Designing a minibinder against a TetR/AcrR family regulator

The chemical problem at this site was how to cover two kinds of surface with one small protein. The target offered helices, where nonpolar side chains lay among charged ones, and an extended stretch rich in lysine, with backbone groups open to hydrogen bonding. It was a TetR/AcrR family transcriptional regulator C-terminal domain-containing protein from Gammaproteobacteria.

Target sequence: MLECGDPVVDQELKPDMAAKKFDKAKAGRTALSRELILRSTLAIVDSDGLEGLTIRKLAAALGVTPMAIYRHYKNKTEIEDELVDLVVGNYDVTNHEAEDWREWLAQSYLLMRKALCEHPGIIPLLNGAIYQAGNALAVMEKILAVLCRAGLPAERAARLFHTAMAYTIGAVVLMGHGSGLAATDGDDEEQLRQRKARYEVLSRNRYPKVVELAAQIASSSEDTQFLAGLRQIIRAFEK

The starting binder, 80 residues long: MIRVKINDDGEVTLELDDDATYQVMVFLFRKGSKRILRFDSFQVDPSKDQGKIDLKKYAGSVFADLEDGDYELEVEYLEL

Predicted structure:
């Protein structure tokens, strides 16, 4: 699944969806495919989280029997592995340019953070087994090659890769995506205000520093704070 | 992938041949996002609707109570 065509100059900008019409109704699929199965899997995971994904629900969404899905996949785990690879491929996190390898690396992990924030349902699937699939392995290879060319010894390059990945996943989880459900469509400033308020209403007698630092704690999820932390990690692994 | 336009009276329609039954899958995106905001699927016999499937009728949950903003709709279908 990829982005829909843009720009759209008609009035689909209004919330009531007025003026939509499907001229390409016959261009849709007429047979079950791995691509359609994966797109439907992603739809279920994005809307209901990973725990909402079952073969029965997927089969119902596709209008087929579970056996029809098993003709394409050995088991649910194989579908989940390909789902992770689809998300990694969609975001192309290493296909960008920077003159400095440190900035290139920071940007790569920022894009990875964006992918996980858009598809938090795949976070529980990030468990080592995913590095056996094509797109995820290509990302790993590209990052390690850049680190080695920058002069990092092999052990240090591997540790930086893993440390930066762990930091990135942790940042996504701490932003409230640990449930696997995608963020609501409220704006970032309102979400920040709500996070701050949740700390400010606590007992000052029991939690004086949490209340005192509520603004700083709440703001730690912003892109600028993520990059600041990531750059500190990168510096720590330099010689 | 199908680009979607809503007509002036708020109808969102899909035209399908009326000689088969289809499973239809509807994916809603916020403009510029790759995250599927809402998803629904349904089975339909287009002959009951003269080949013009009203998506708000069949997948109403996708369109209900949307906040102001720019959206894009993708529709896939499978002949059964």
């Amino acid at each position: 699944m990829l982005e829909c065509g843009d720009p759209v100059v008609d009035q689909e900008l209004k919330p009531d969806m007025a003026a939509k019409k499907f001229d390409k109704a016959k261009a849709g699929r007429t047979a079950l495919s791995r691509e359609l199965i994966l797109r439907s899997t992603l739809a279920i995971v994005d809307s209901d989280g990973l725990e909402g994904l079952t073969i029965r629900k997927l089969a119902a969404a596709l209008g087929v029997t579970p056996m029809a899905i098993y003709r394409h996949y050995k088991n649910k785990t194989e579908i989940e592995d390909e789902l992770v690879d689809l998300v990694v491929g969609n975001y192309d996190v290493t296909n960008h340019e920077a003159e400095d390898w440190r900035e290139w690396l920071a940007q790569s992990y920022l894009l990875m953070r964006k992918a996980l924030c858009e598809h938090p349902g795949i976070i529980p699937l990030l468990n080592g087994a995913i590095y056996q699939a094509g797109n995820a392995l290509a990302v790993m290879e590209k990052i390690l090659a850049v680190l080695c060319r920058a002069g990092l010894p092999a052990e240090r390059a591997a540790r930086l890769f893993h440390t930066a990945m762990a930091y990135t996943i942790g940042a996504v989880v701490l932003m409230g995506h640990g449930s696997g459900l995608a963020a609501t469509d409220g704006d970032d400033e309102e979400q920040l205000r709500q996070r701050k308020a949740r700390y400010e209403v606590l007992s000052r007698n029991r939690y004086p520093k949490v209340v005192e630092l509520a603004a700083q704690i709440a703001s730690s999820s912003e892109d600028t704070q993520f990059l600041a932390g990531l750059r500190q990690i990168i510096r720590a692994f330099e010689k | 992938m199908i680009r979607v336009k809503i007509n002036d009276d708020g109808e969102v329609t899909l035209e399908l041949d009326d000689d088969a039954t289809y499973q239809v899958m509807v994916f809603l995106f916020r403009k510029g996002s790759k995250r599927i905001l809402r998803f629904d699927s349904f089975q339909v016999d287009p002959s009951k609707d003269q080949g013009k499937i009203d998506l708000k009728k069949y997948a109403g949950s996708v369109f209900a109570d949307l906040e102001d903003g720019d959206y894009e709709l993708e529709v896939e279908y499978l002949e059964l």

All the structures and binding outcomes here came from computation, not experiment. In each round, a script made substitutions in the best binder so far, the template, and the variant was compared with it.

1. Glu11→Pro left predicted affinity at parity. In the binder's second strand, glutamate had only grazed target Ala19 and Lys20. Proline rested against Ala19 and formed a backbone hydrogen bond with Lys20, while the pose shifted and binder Asp17 paired with target Lys24. The new contacts brought no net advantage, and the template stayed.

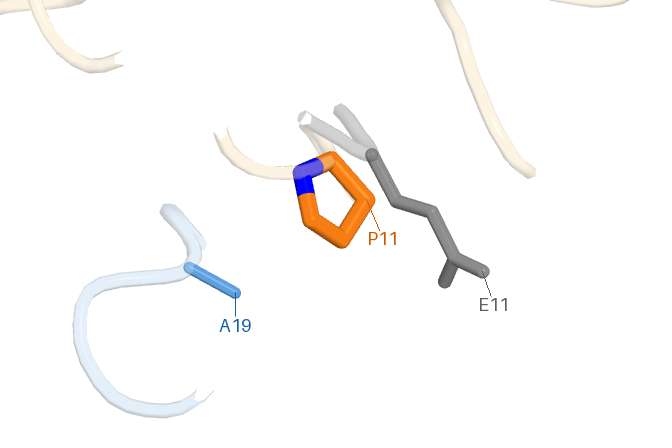
Glu11→Pro near target Ala19, with the old side chain in gray, the new one in orange and target residues in blue. Throughout, dashed lines are the polar contacts of just the one model drawn; the text follows the consensus of the predictions, so the two can differ.

2. Gln23→Asn made no real change in predicted binding. This third-strand glutamine had hydrogen-bonded to the backbone of target Ala60 and Ala61. In a shifted pose, the shorter amide reached Ala61 and Leu62 instead, suggesting that either amide could serve. The template kept glutamine.

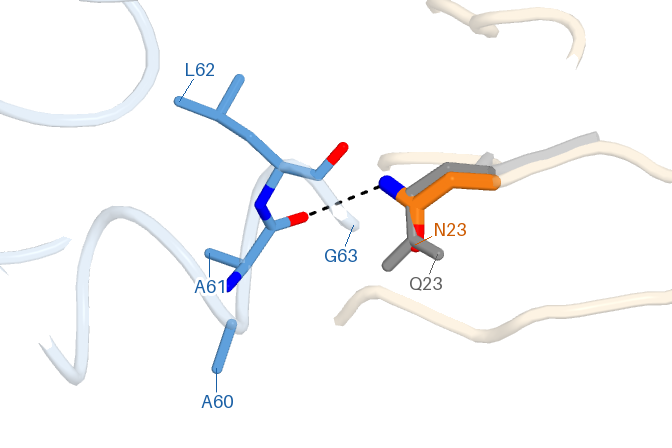
Gln23→Asn beside target Ala60, Ala61, Leu62 and Gly63.

3. With Ile6→Leu + Glu11→Val + Arg35→Ile in place, the binder was expected to bind worse, and it was set aside. The two strand positions had been marginal, whereas loop residue Arg35 had lain against target Glu118 and Ala182, its backbone hydrogen-bonding to Glu118. Losing that long, positive side chain may have mattered, but the variant had no reliable pose to examine.

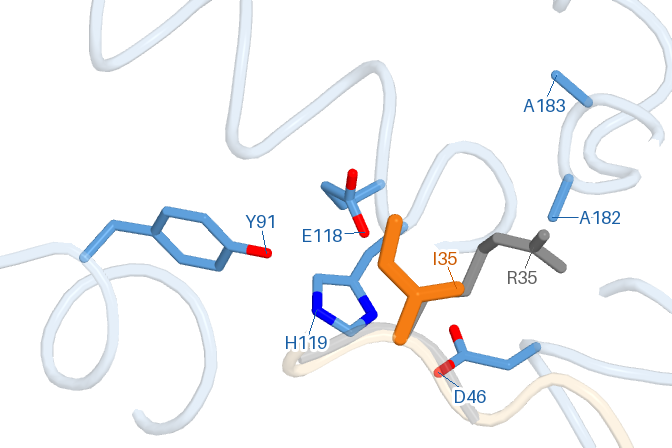
Arg35→Ile, laid onto the earlier design's pose, with target residues including Asp46, Glu118 and Ala182.

4. With Arg30→Lys + Phe39→Ile + Asp68→Glu, the modelled grip was far worse. Binder Arg30 had formed a salt bridge with target Asp185, and Phe39, in the fourth strand, had covered target Ala43 and Ala61. Binder Asp68 had no steady partner. Isoleucine perhaps covered those small alanines less well than a ring, but the pose was uncertain and the cause unresolved. The template stood.

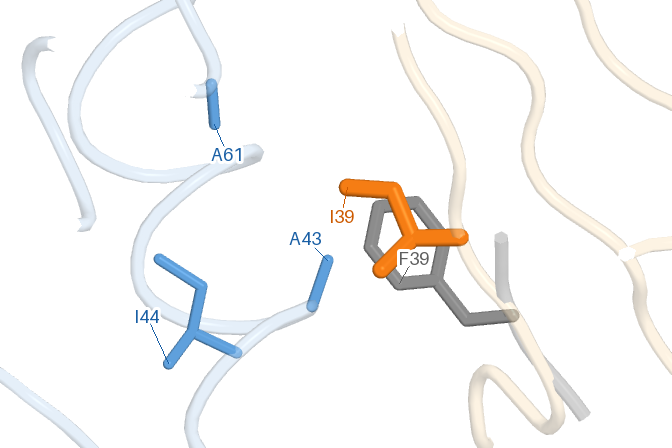
Phe39→Ile beside target Ala43, Ile44 and Ala61.

5. The variant Lys34→Glu + Glu74→Phe came out level in predicted affinity and was not kept. Binder loop position 34 touched target Tyr91 with either charge. In the sixth strand, position 74 gave up its salt bridge to target Arg39 and, as the pose moved, met target Lys24 and Lys26. An aromatic ring can lie along lysine's hydrocarbon stem, which may have offset the loss.

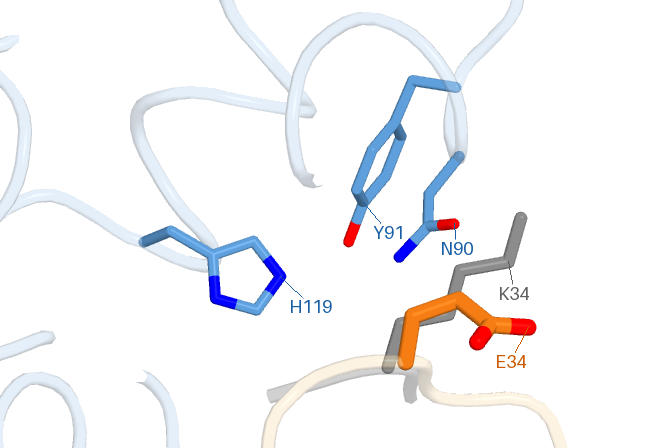
Lys34→Glu near target Asn90, Tyr91 and His119.

6. Arg35→Lys + Glu72→Leu yielded much the same predicted binding. Lysine still touched target Glu118 and Ala182, though the backbone hydrogen bond disappeared. Leucine removed a negative charge near target Asp6 but found no lasting partner. The pose shifted, and binder Gln23 lost its bond to target Ala60. Small gains and losses possibly cancelled, and the template was unchanged.

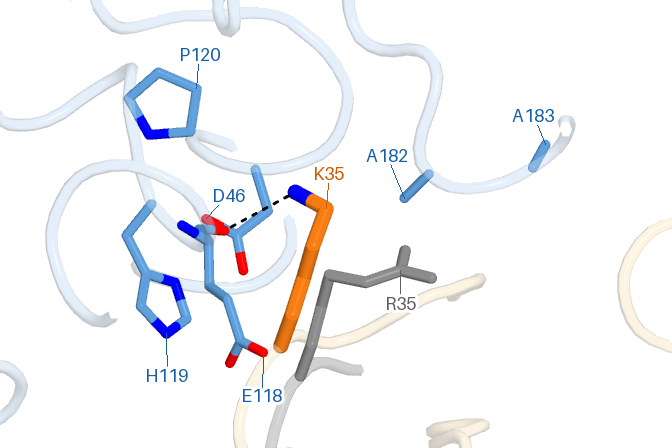
Arg35→Lys among target residues including Glu118, Pro120 and Ala182.

7. Once Val4→Asp + Glu67→Asp were in place, the binder plausibly bound about the same, by prediction. First-strand Val4 had touched target Lys20, whereas aspartate, in an altered pose, met target Phe22 and formed a salt bridge with Lys26. Binder position 67 lost a faint contact with target Asp185. Complementary charge did not yield an advantage here, so neither substitution was retained.

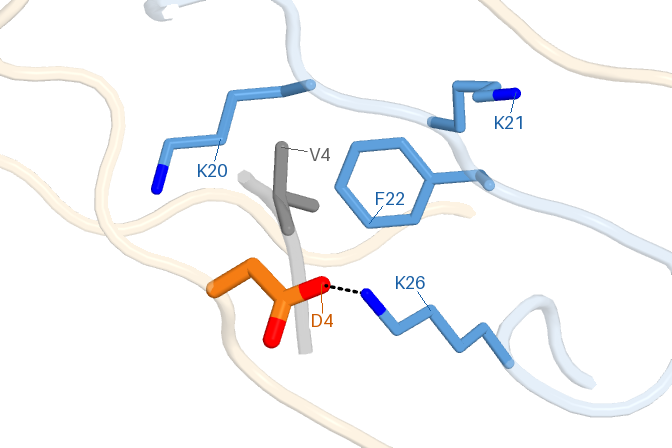
Val4→Asp near target Lys20, Lys21, Phe22 and Lys26.

8. With Glu15→Asp + Tyr77→Ala, the binder was predicted to grip far better. Second-strand Glu15 had only brushed target Lys21 and Phe22, and aspartate made no steady contact. Sixth-strand Tyr77 had leaned on target Gly28 and hydrogen-bonded to its backbone. In the new pose, alanine paired backbone to backbone with both Gly28 and Thr30. Removing the ring may have let the strands lie closer, although neither substitution was tested alone. Both entered the template.

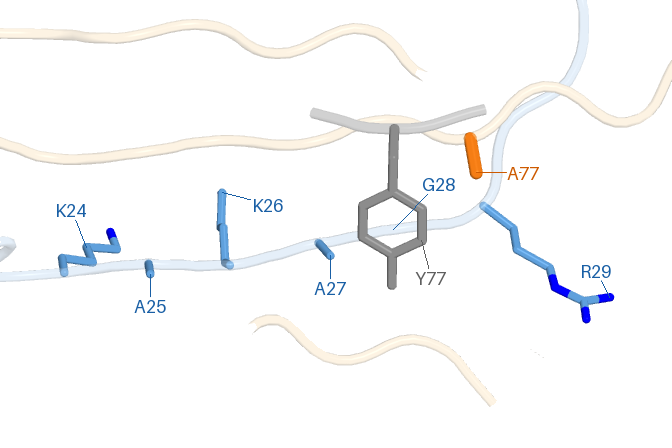
Tyr77→Ala alongside the target stretch from Lys24 to Arg29.

9. The variant Lys34→Arg + Leu66→Glu + Glu76→Asp suffered a large loss in predicted affinity and was dropped. The pose moved, and arginine stayed against target Asn90 and Tyr91, but a hydrogen bond to Asn90 gave way to one with target Glu118. Binder loop position 66 lost its contact with target Lys20. The shorter acid at sixth-strand position 76 touched target Leu36 and no longer bridged to Arg39. Either lost contact could have contributed.

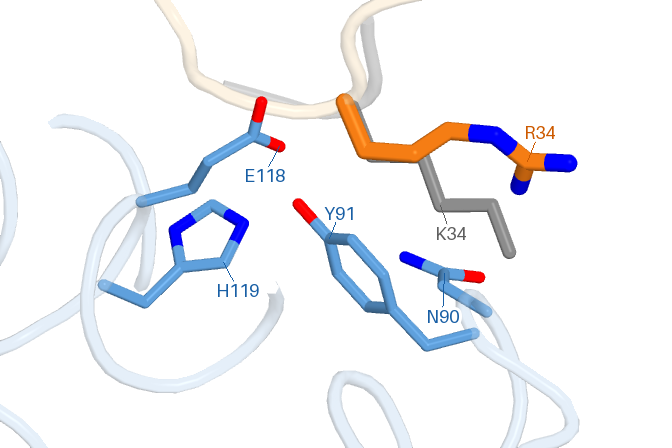
Lys34→Arg, with the old binder laid onto the new pose, near target Asn90, Tyr91, Glu118 and His119.

10. Leu28→Ile + Ser33→Arg + Glu67→Pro produced a better binder in the prediction. Third-strand position 28 kept its contact with target Phe22, and loop position 67 stayed peripheral. At loop position 33, serine's hydrogen bond to target Glu118 became a salt bridge, and binder Arg35 gained a bond to that glutamate's backbone. Charge pairing was a reasonable explanation, though it was not isolated. All three substitutions were carried forward.

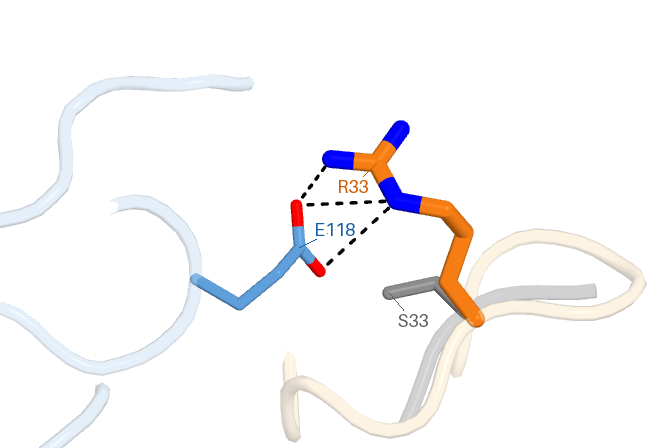
Ser33→Arg beside target Glu118.

11. With Phe27→Trp + Ser41→Met + Glu76→Thr in place, the binder was expected to bind far worse. The larger ring in the third strand kept contact with target Arg39 but lost Ala43. Methionine, in the fourth, could not replace serine's hydrogen bond to target Ala61. Threonine touched target Thr30 and gave up the Arg39 salt bridge. Binder Asp17 and Tyr22 also lost target Arg29, although binder Asp18 picked it up. No single cause could be assigned, and the template remained.

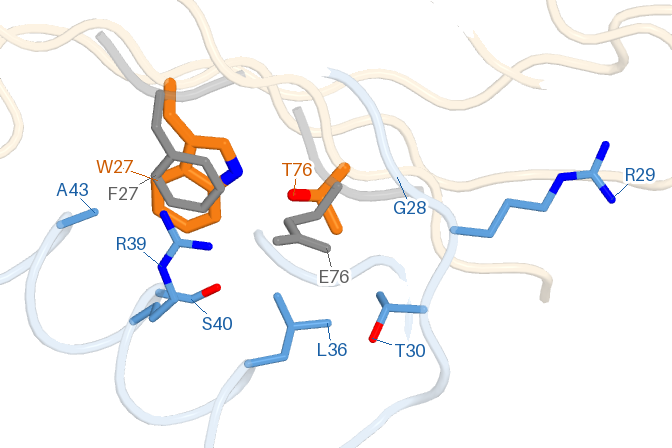
Glu76→Thr + Phe27→Trp near target residues including Thr30, Leu36, Arg39 and Ala43.

12. With Ile36→Thr alone, the modelled grip improved. This loop isoleucine had touched target Leu42 and Ala43. Threonine left Leu42 and settled against Ala43 and Asp46, preserving the backbone hydrogen bond to Asp46. Binder Arg35 now reached target Pro120, and binder Phe39 reached target Ile44. A smaller, partly polar side chain probably suited the neighboring acid and let the loop seat more closely. This became the template.

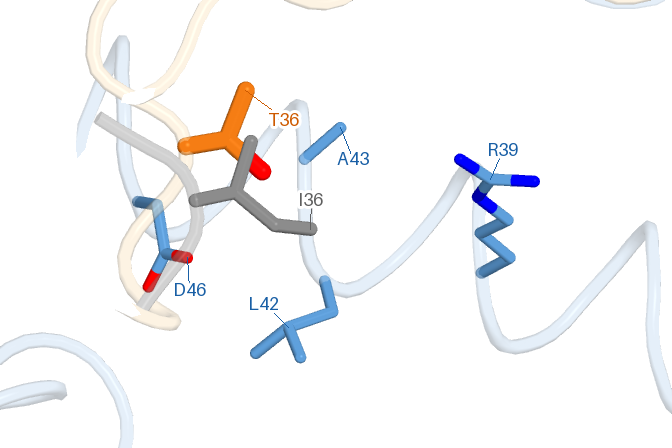
Ile36→Thr beside target Arg39, Leu42, Ala43 and Asp46.

13. The variant Ser41→Met showed a large predicted loss of affinity. Methionine still touched target Ala61, but the hydrogen bond to its backbone was gone, as was the contact between binder Phe39 and target Ile44. The spot apparently needed a small hydrogen-bond donor. This substitution might therefore have sufficed to explain round 11. The template kept serine.

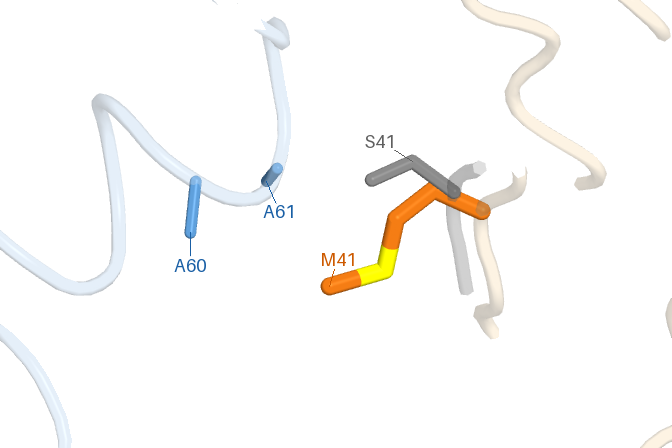
Ser41→Met beside target Ala60 and Ala61.

14. Gln23→Lys + Phe29→Asn + Phe39→Leu made a far worse binder by prediction, and it was discarded. Binder Gln23 had bonded to the backbone of target Ala60 and Ala61, third-strand Phe29 had skimmed target Arg39, and Phe39 had covered target Ala43, Ile44 and Ala61. No dependable pose emerged. As in round 4, the ring at binder position 39 had been removed, which was suggestive but did not establish the cause.

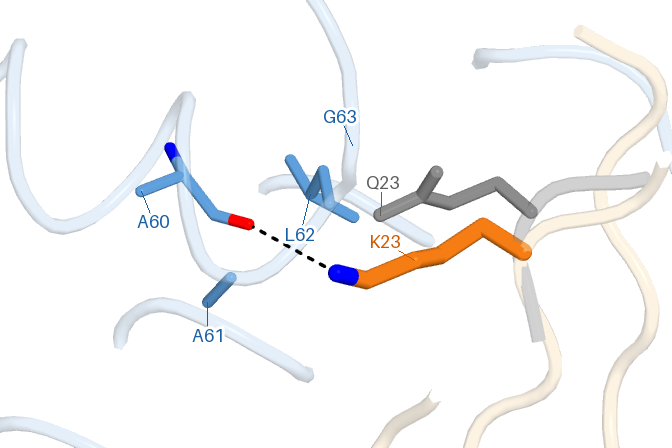
Gln23→Lys near target Ala60, Ala61, Leu62 and Gly63.

15. With Ile28→Ala + Asp68→Gln in place, the binder plausibly bound worse, according to the prediction. Alanine scarcely reached target Phe22, which leucine and isoleucine had both contacted, and binder loop position 68 lost a faint touch on target Ala18. As the pose shifted, binder Val4 and Glu74 lost their hold on target Lys26. Too little nonpolar bulk beside Phe22 was a likely contributor. The template stayed.

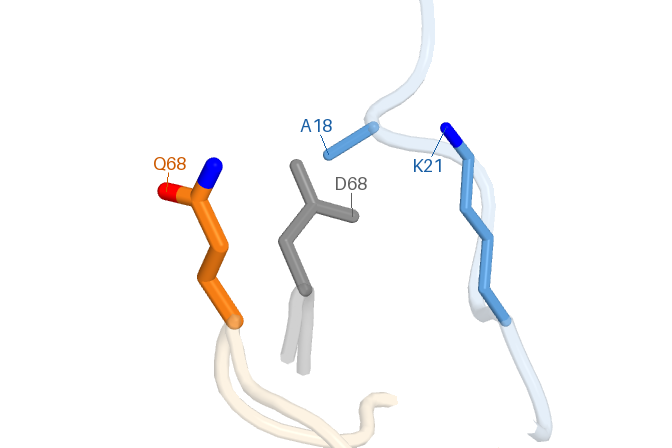
Asp68→Gln near target Ala18 and Lys21.

The best design overall came from round 12 and carried Glu15→Asp + Leu28→Ile + Ser33→Arg + Ile36→Thr + Glu67→Pro + Tyr77→Ala. It was predicted to bind far better than the starting binder, with a confidently modelled interface.

Final sequence: MIRVKINDDGEVTLDLDDDATYQVMVFIFRKGRKRTLRFDSFQVDPSKDQGKIDLKKYAGSVFADLPDGDYELEVEALEL

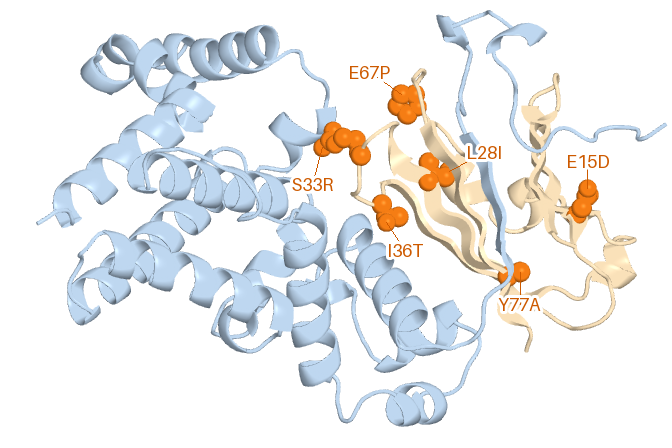
The whole final complex, with the target in pale blue, the binder in pale orange and side chains that differ from the start as orange spheres.

So what did this target want? Along its extended stretch, the predictions favored backbone pairing from binder positions 71, 73, 75 and 77, with a small residue at 77. Binder Ile6, Ile28, Phe63, Tyr71 and Leu73 surrounded target Phe22 with hydrophobic side chains.

On the helices, the favored design placed an amide at binder position 23 and a small hydroxyl at 41 against the backbone around target Ala61. It kept phenylalanines at binder positions 27 and 39 over target Ala43, and had threonine at 36 beside target Asp46. Binder Arg33 paired with target Glu118, and binder Glu74 and Glu76 with target Arg39.

The clearest thing to avoid, in these predictions, was methionine in place of the hydrogen-bonding binder Ser41. Removing the binder's Phe39 ring, shortening its Glu76 or trimming its Ile28 also accompanied predicted losses, though always alongside other substitutions.